The antibody Fv covers a surface of a universal stress protein from Syntrophobacteraceae where β-strands run alongside helices and loops, with aromatic side chains set among acidic and basic ones. All structures and changes in binding described here are predicted, and none has been measured. Residues are numbered sequentially along each chain.

Target sequence: MIQRILVAFRFSQAAMAALKMAAHLARVHGARLQVFHALDYRLLHPQTPDERVLQMTREAEERFTRECRPLLEGVWHYGFNCWEADPAVEVVKLAEETRADLVVVGCHQVGDRPGITRLGMIGITIAQTAPCSVLLVPCPREPKEASSP

Starting Fv: VH: DVQLQESGPSLVKPSQTLSLTCSVTGDSISEAFWSWIRKFPGNRLEYMGFVAPTGTAIYNPSLKSRISITRDTSKNQYYLDLNSVTTEDTATYYCANYGLSYWGQGTLVTVSA VL: DIVLTQSPATLSVTPGNSVSLSCRASQSILKQLHWYQQKSHESPRLLIKYASRRTSGIPSRFSGSGSGTDFTLSINSVETEDFGMYFCQQSLKSLKTFGGGTKLEIK

In the starting model, heavy-chain Phe33 and Tyr98 rest against target Trp83, and both chains reach the target helix bearing Glu96 and Glu97. Light-chain Lys49 and Arg53 form salt bridges with target Asp50 and Glu84. Each mutant is built on and compared with the best design so far, called the incumbent.

Light-chain Y50F/S94K, in CDR-L2 and CDR-L3, is inferior by the score. Light-chain Phe50 stays against target Tyr41 and Glu84 and adds Ala85, but lacks the hydroxyl to hydrogen-bond with the Glu84 backbone. Light-chain Lys94 touches target Glu96 without forming a salt bridge, and the serine's hydrogen bonds to target Glu96 and Glu97 disappear. Either loss could be responsible, and the starting design stays.

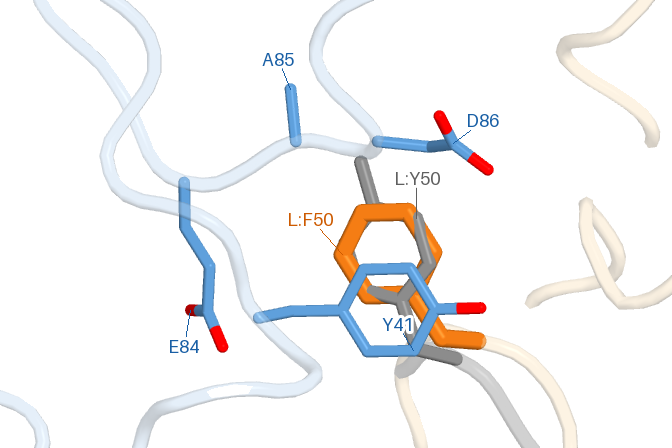
Light-chain Y50F near target Tyr41, Glu84 and Ala85, with the old side chain gray, the new one orange and target residues blue. These views use one predicted model apiece and draw its polar contacts as dashes; the text follows the consensus of the predictions, so the two can differ.

Heavy-chain G99Q, in CDR-H3, makes the modelled interaction stronger. The glycine has no persistent partner, whereas glutamine lies against target Trp83. The added side chain probably helps by covering more of the broad indole ring. Although light-chain Arg53 loses its salt bridge to target Asp50, this mutant becomes the incumbent.

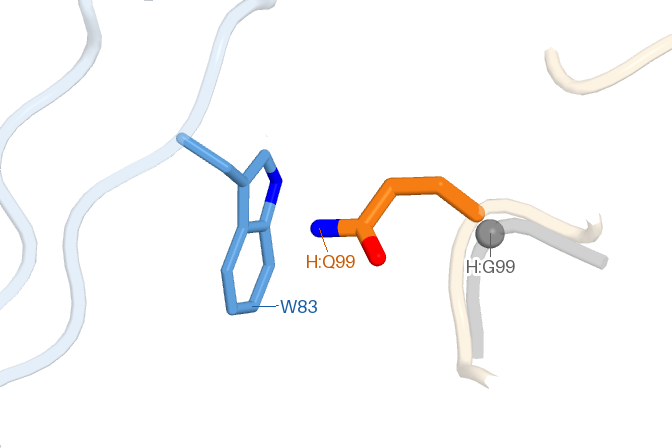
Heavy-chain G99Q beside target Trp83.

Heavy-chain P53F in CDR-H2, together with light-chain Q32S in CDR-L1, is favored by the calculation. The proline only grazes target Gln34 and Asn81, while the phenylalanine spreads across target Gln34, His77, Tyr78 and Gly79. A flat ring plausibly suits this patch because glycine leaves the strand exposed. Heavy-chain Glu31 also gains a salt bridge to target Arg69 and a hydrogen bond to the backbone of target Phe80. The light-chain mutation gives up contact with target Val89. Their separate effects are unresolved, and both mutations are carried forward.

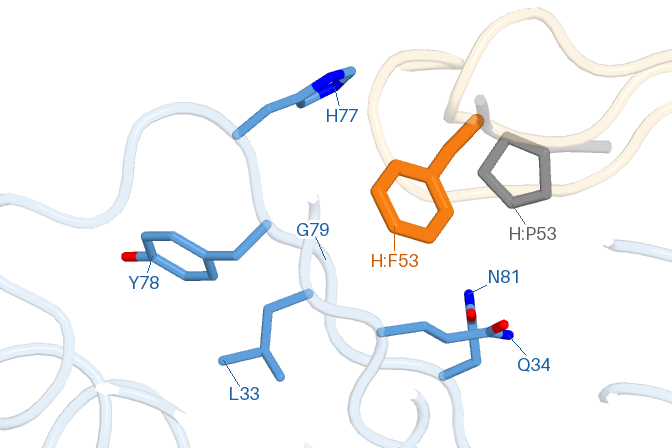
Heavy-chain P53F with target Gln34, His77, Tyr78 and Gly79.

With heavy-chain E31R/T54F, in CDR-H1 and CDR-H2, computed binding goes down. The arginine pairs with target Glu61, abandoning the glutamate's links to target Arg69, Gly79 and Phe80. The phenylalanine touches target Arg32 and His77, but the threonine's backbone hydrogen bond to Arg32 is lost. This comparison cannot divide the cost between the mutations, and neither is kept.

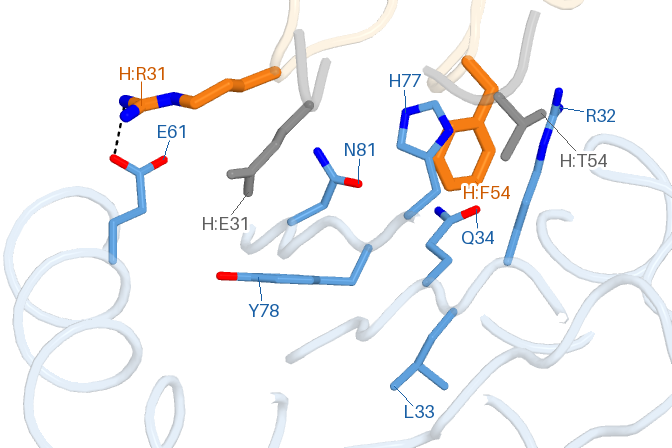
Heavy-chain E31R/T54F among target Arg32, Glu61, His77 and Asn81.

Heavy-chain T54F alone leaves computed binding about level. The ring contacts target Arg32 and Thr98, and the backbone hydrogen bond to Arg32 again disappears. New packing may offset the lost polar contact. The incumbent is retained.

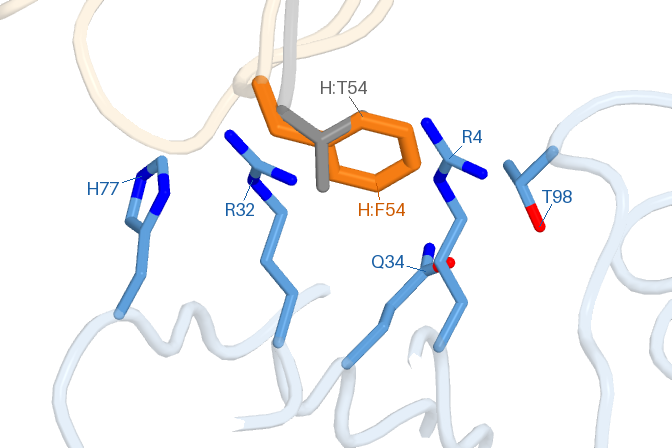
Heavy-chain T54F near target Arg32 and Thr98.

Heavy-chain E31R alone is strongly disfavored by the calculation and is discarded. The backbone hydrogen bond to target Asn81 survives, but a salt bridge to target Glu61 again replaces the contacts with Arg69, Gly79 and Phe80. Heavy-chain Phe53 also leaves target Tyr78. In this background, the new ion pair appears to be a poor substitute for the glutamate's fit along the strand.

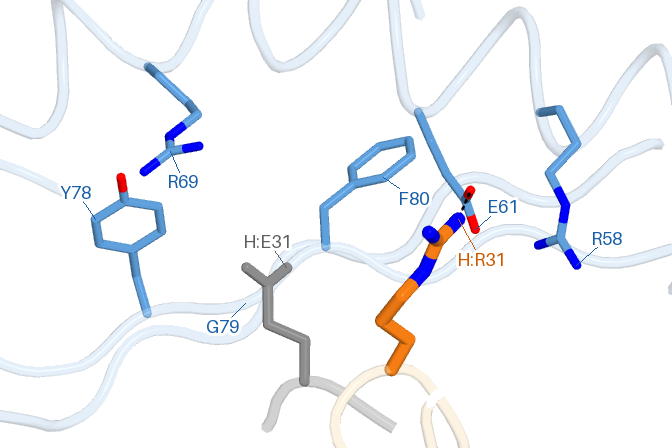
Heavy-chain E31R with target Glu61, Arg69, Gly79 and Phe80.

Light-chain R54K, in CDR-L2, is about equal to the incumbent by the score. The arginine only brushes target Asp50, and the lysine makes no lasting contact. Little change is expected when a peripheral residue keeps its charge, and the mutation is not adopted.

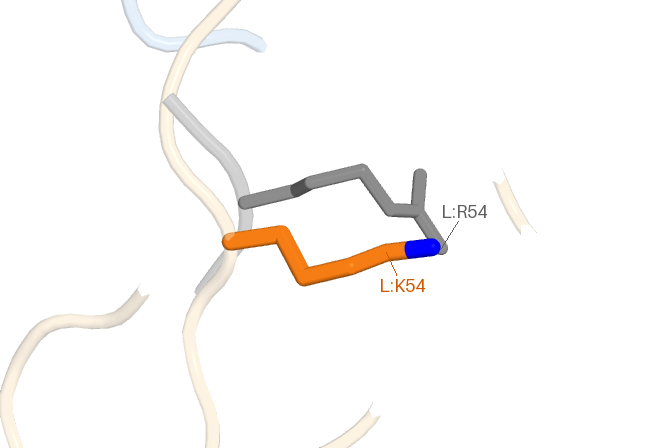
Light-chain R54K, with no target residue near enough to be drawn.

Heavy-chain Q99S makes the modelled interaction much weaker. Serine loses the glutamine's contact with target Trp83, and light-chain Tyr50 and Arg53 lose packing against target Ala85 and Glu84, respectively. Like the original glycine, serine seems too short to reach the indole. Glutamine stays.

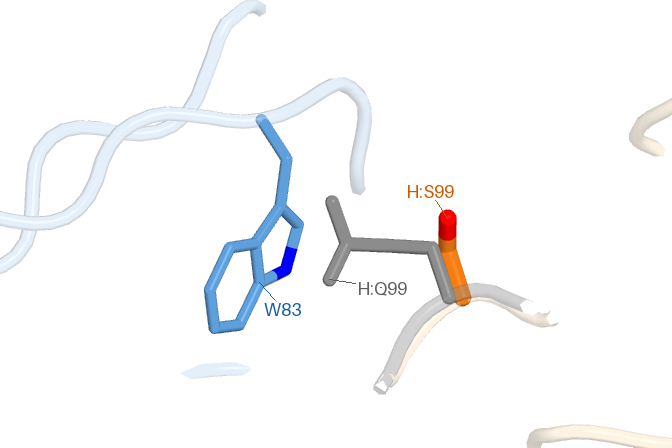
Heavy-chain Q99S beside target Trp83.

Heavy-chain F33T in CDR-H1, combined with light-chain Y50E, is far inferior by the score and is dropped. The mutant cannot be placed reliably on the target, so its contacts are unknown. In the incumbent, the phenylalanine covers target Gln34, Leu94 and Thr98, and the tyrosine covers target Tyr41, Glu84 and Ala85. Removing both rings and placing a carboxylate near target Glu84 could plausibly disrupt the interface, though neither mutation can be singled out.

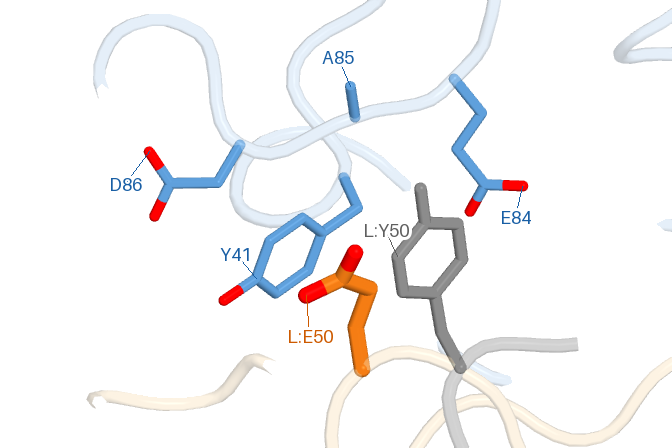
Light-chain Y50E near target Tyr41, Glu84, Ala85 and Asp86.

For heavy-chain E31N/F33Y, computed binding goes down sharply. The tyrosine preserves the phenylalanine's packing, adds target Trp83 and hydrogen-bonds to target Gln34. The neutral asparagine keeps only the backbone bond to target Asn81, losing Arg69, Gly79 and Phe80. Those losses may outweigh the gains, but a cost from the new hydroxyl cannot be excluded. The incumbent stands.

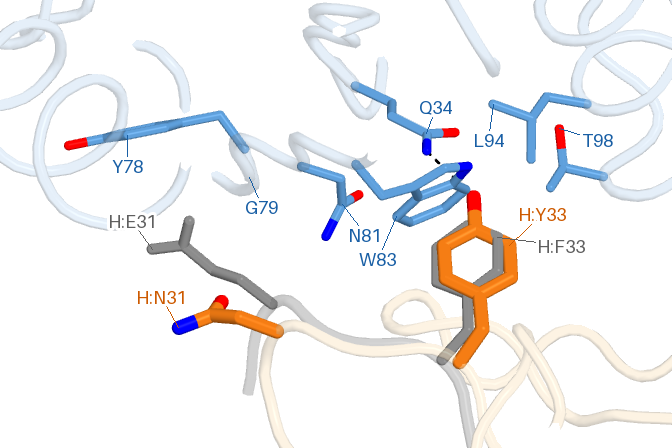
Heavy-chain E31N/F33Y among target Gln34, Asn81, Trp83, Leu94 and Thr98.

Heavy-chain I58N, in CDR-H2, is superior by the score. Isoleucine simply rests on target Glu97, whereas asparagine keeps that contact and hydrogen-bonds to the residue's backbone. Next door, the backbone of heavy-chain Ala57 gains a hydrogen bond to target Arg99, and heavy-chain Phe50 reaches target Thr98. An amide probably suits this polar helix end better than a hydrocarbon does. The mutant becomes the incumbent.

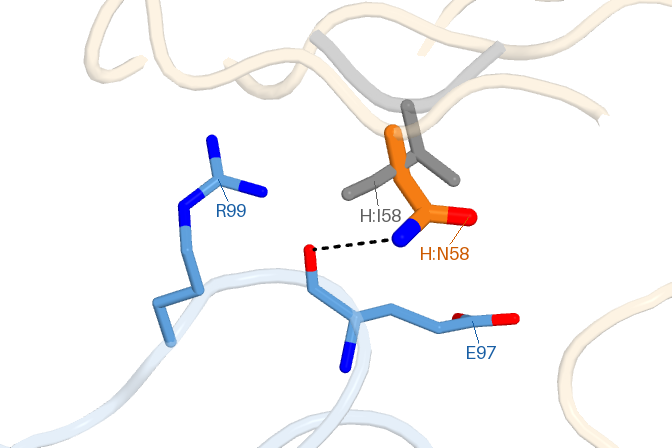
Heavy-chain I58N with target Glu97 and Arg99.

Heavy-chain E31R, made on this new incumbent, leaves the modelled interaction essentially unchanged. Contacts with target Arg69, Gly79 and Phe80 vanish as before, leaving the backbone bond to target Asn81. The contacts do not explain why a mutation so costly earlier is now tolerated. The glutamate is retained, although its value appears to depend on the surrounding sequence.

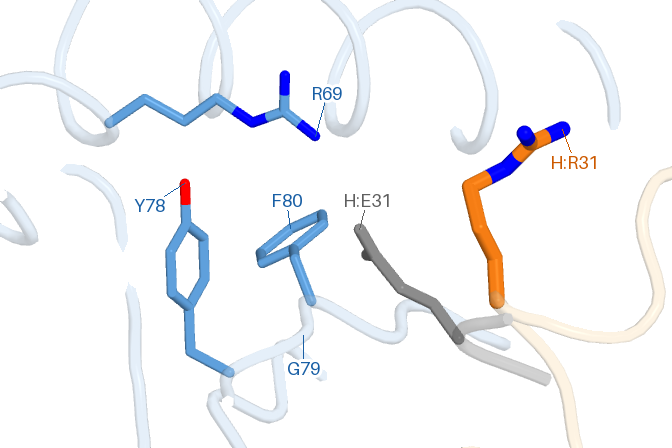
Heavy-chain E31R near target Arg69, Tyr78, Gly79 and Phe80.

Heavy-chain T56D in CDR-H2, with light-chain L95P in CDR-L3, is neither favored nor disfavored by the calculation. The aspartate exchanges the threonine's contact with target Thr98 for salt bridges to target Arg4 and Arg32. Light-chain residue 95 has no steady partner in either form. The cost of desolvating the charges, or the loss of heavy-chain Glu31 contacts with target Gly79 and Phe80, may cancel any gain. Neither mutation is carried forward.

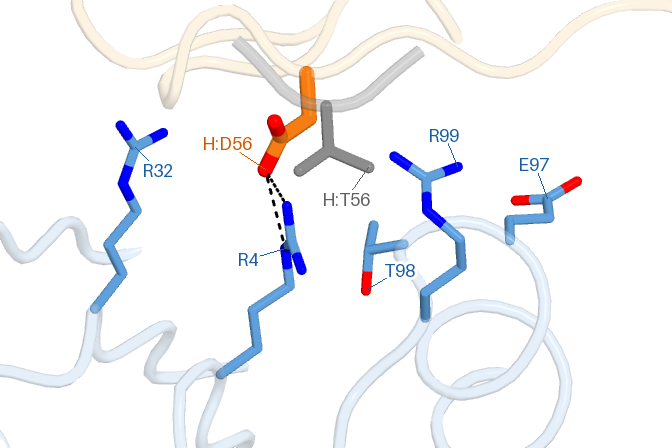
Heavy-chain T56D among target Arg4, Arg32 and Thr98.

With heavy-chain F50Y, in CDR-H2, the modelled interaction gets weaker. The tyrosine gains a hydrogen bond to target Glu97 but loses target Thr98, while heavy-chain Tyr98 no longer packs against target Leu94 and Glu97. Accommodating the hydroxyl seems to cost more in packing than the bond returns, and phenylalanine remains.

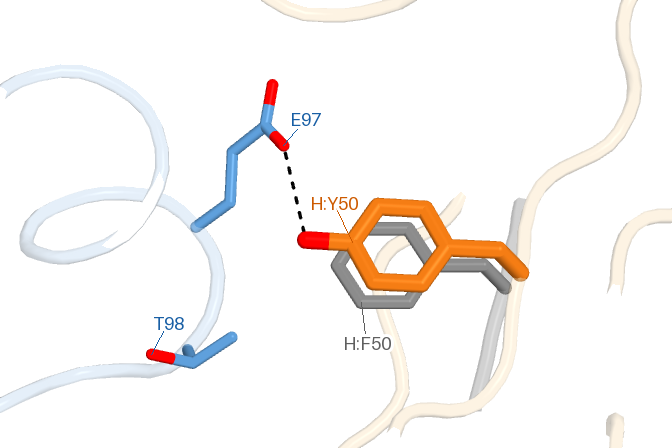
Heavy-chain F50Y beside target Glu97 and Thr98.

Light-chain L92F, in CDR-L3, has little effect on computed binding. Leucine and phenylalanine both touch target Val89, and the larger ring finds no additional partner, which may explain the tie. The incumbent keeps its leucine.

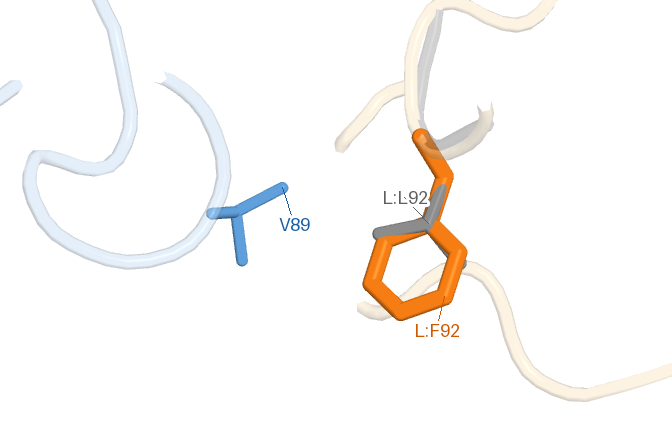
Light-chain L92F beside target Val89.

Heavy-chain F53L is disfavored by the calculation and is set aside. Leucine touches only target Gly79, giving up Gln34, His77 and Tyr78. Heavy-chain Glu31 also loses its hold on target Arg69, Gly79 and Phe80. As proline likewise makes little contact here, the broad aromatic face probably matters more than hydrophobicity alone.

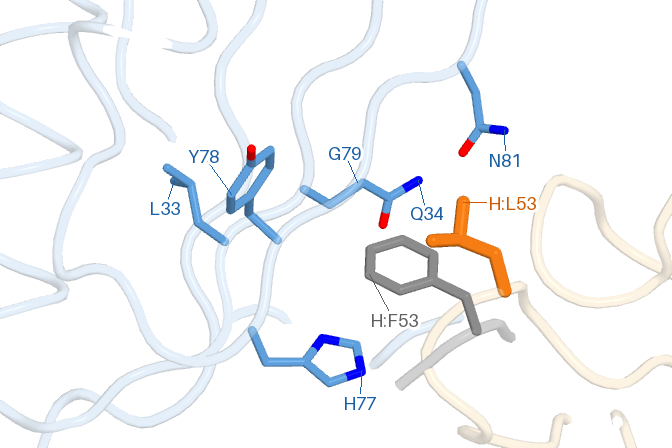
Heavy-chain F53L with target Gln34, His77, Tyr78 and Gly79.

The best design overall carries heavy-chain P53F/I58N/G99Q and light-chain Q32S. It is far superior to the start by the score, and its interface is predicted with confidence.

Final Fv: VH: DVQLQESGPSLVKPSQTLSLTCSVTGDSISEAFWSWIRKFPGNRLEYMGFVAFTGTANYNPSLKSRISITRDTSKNQYYLDLNSVTTEDTATYYCANYQLSYWGQGTLVTVSA VL: DIVLTQSPATLSVTPGNSVSLSCRASQSILKSLHWYQQKSHESPRLLIKYASRRTSGIPSRFSGSGSGTDFTLSINSVETEDFGMYFCQQSLKSLKTFGGGTKLEIK

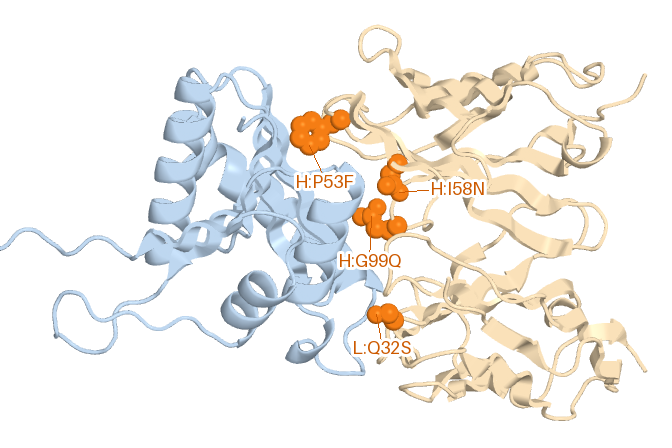
The final complex, with the target pale blue, the Fv pale orange and the side chains that differ from the start as orange spheres.

Against this target, the predictions favor an aromatic ring at heavy-chain position 53 over the strands around target Gly79, a side chain at heavy-chain position 99 long enough to reach target Trp83, and a small amide at heavy-chain position 58 that can bond to the backbone of target Glu97. At heavy-chain position 50, they prefer phenylalanine to tyrosine. Glutamate facing target Arg69 is the safest choice tested at heavy-chain position 31, though its advantage varies with background.

The favored models also retain heavy-chain Phe33 and Tyr98 against target Leu94, light-chain Tyr50 against target Tyr41 and Glu84, light-chain Ser94 beside target Glu97, and light-chain Lys49 and Arg53 at the acidic patch around target Glu84, although none of these is mutated alone. Extra bulk at heavy-chain position 54 or light-chain position 92 offers no predicted gain. The changes to avoid are those that shrink side chains covering the target's strands, or that add a hydrogen bond or salt bridge at the expense of existing packing.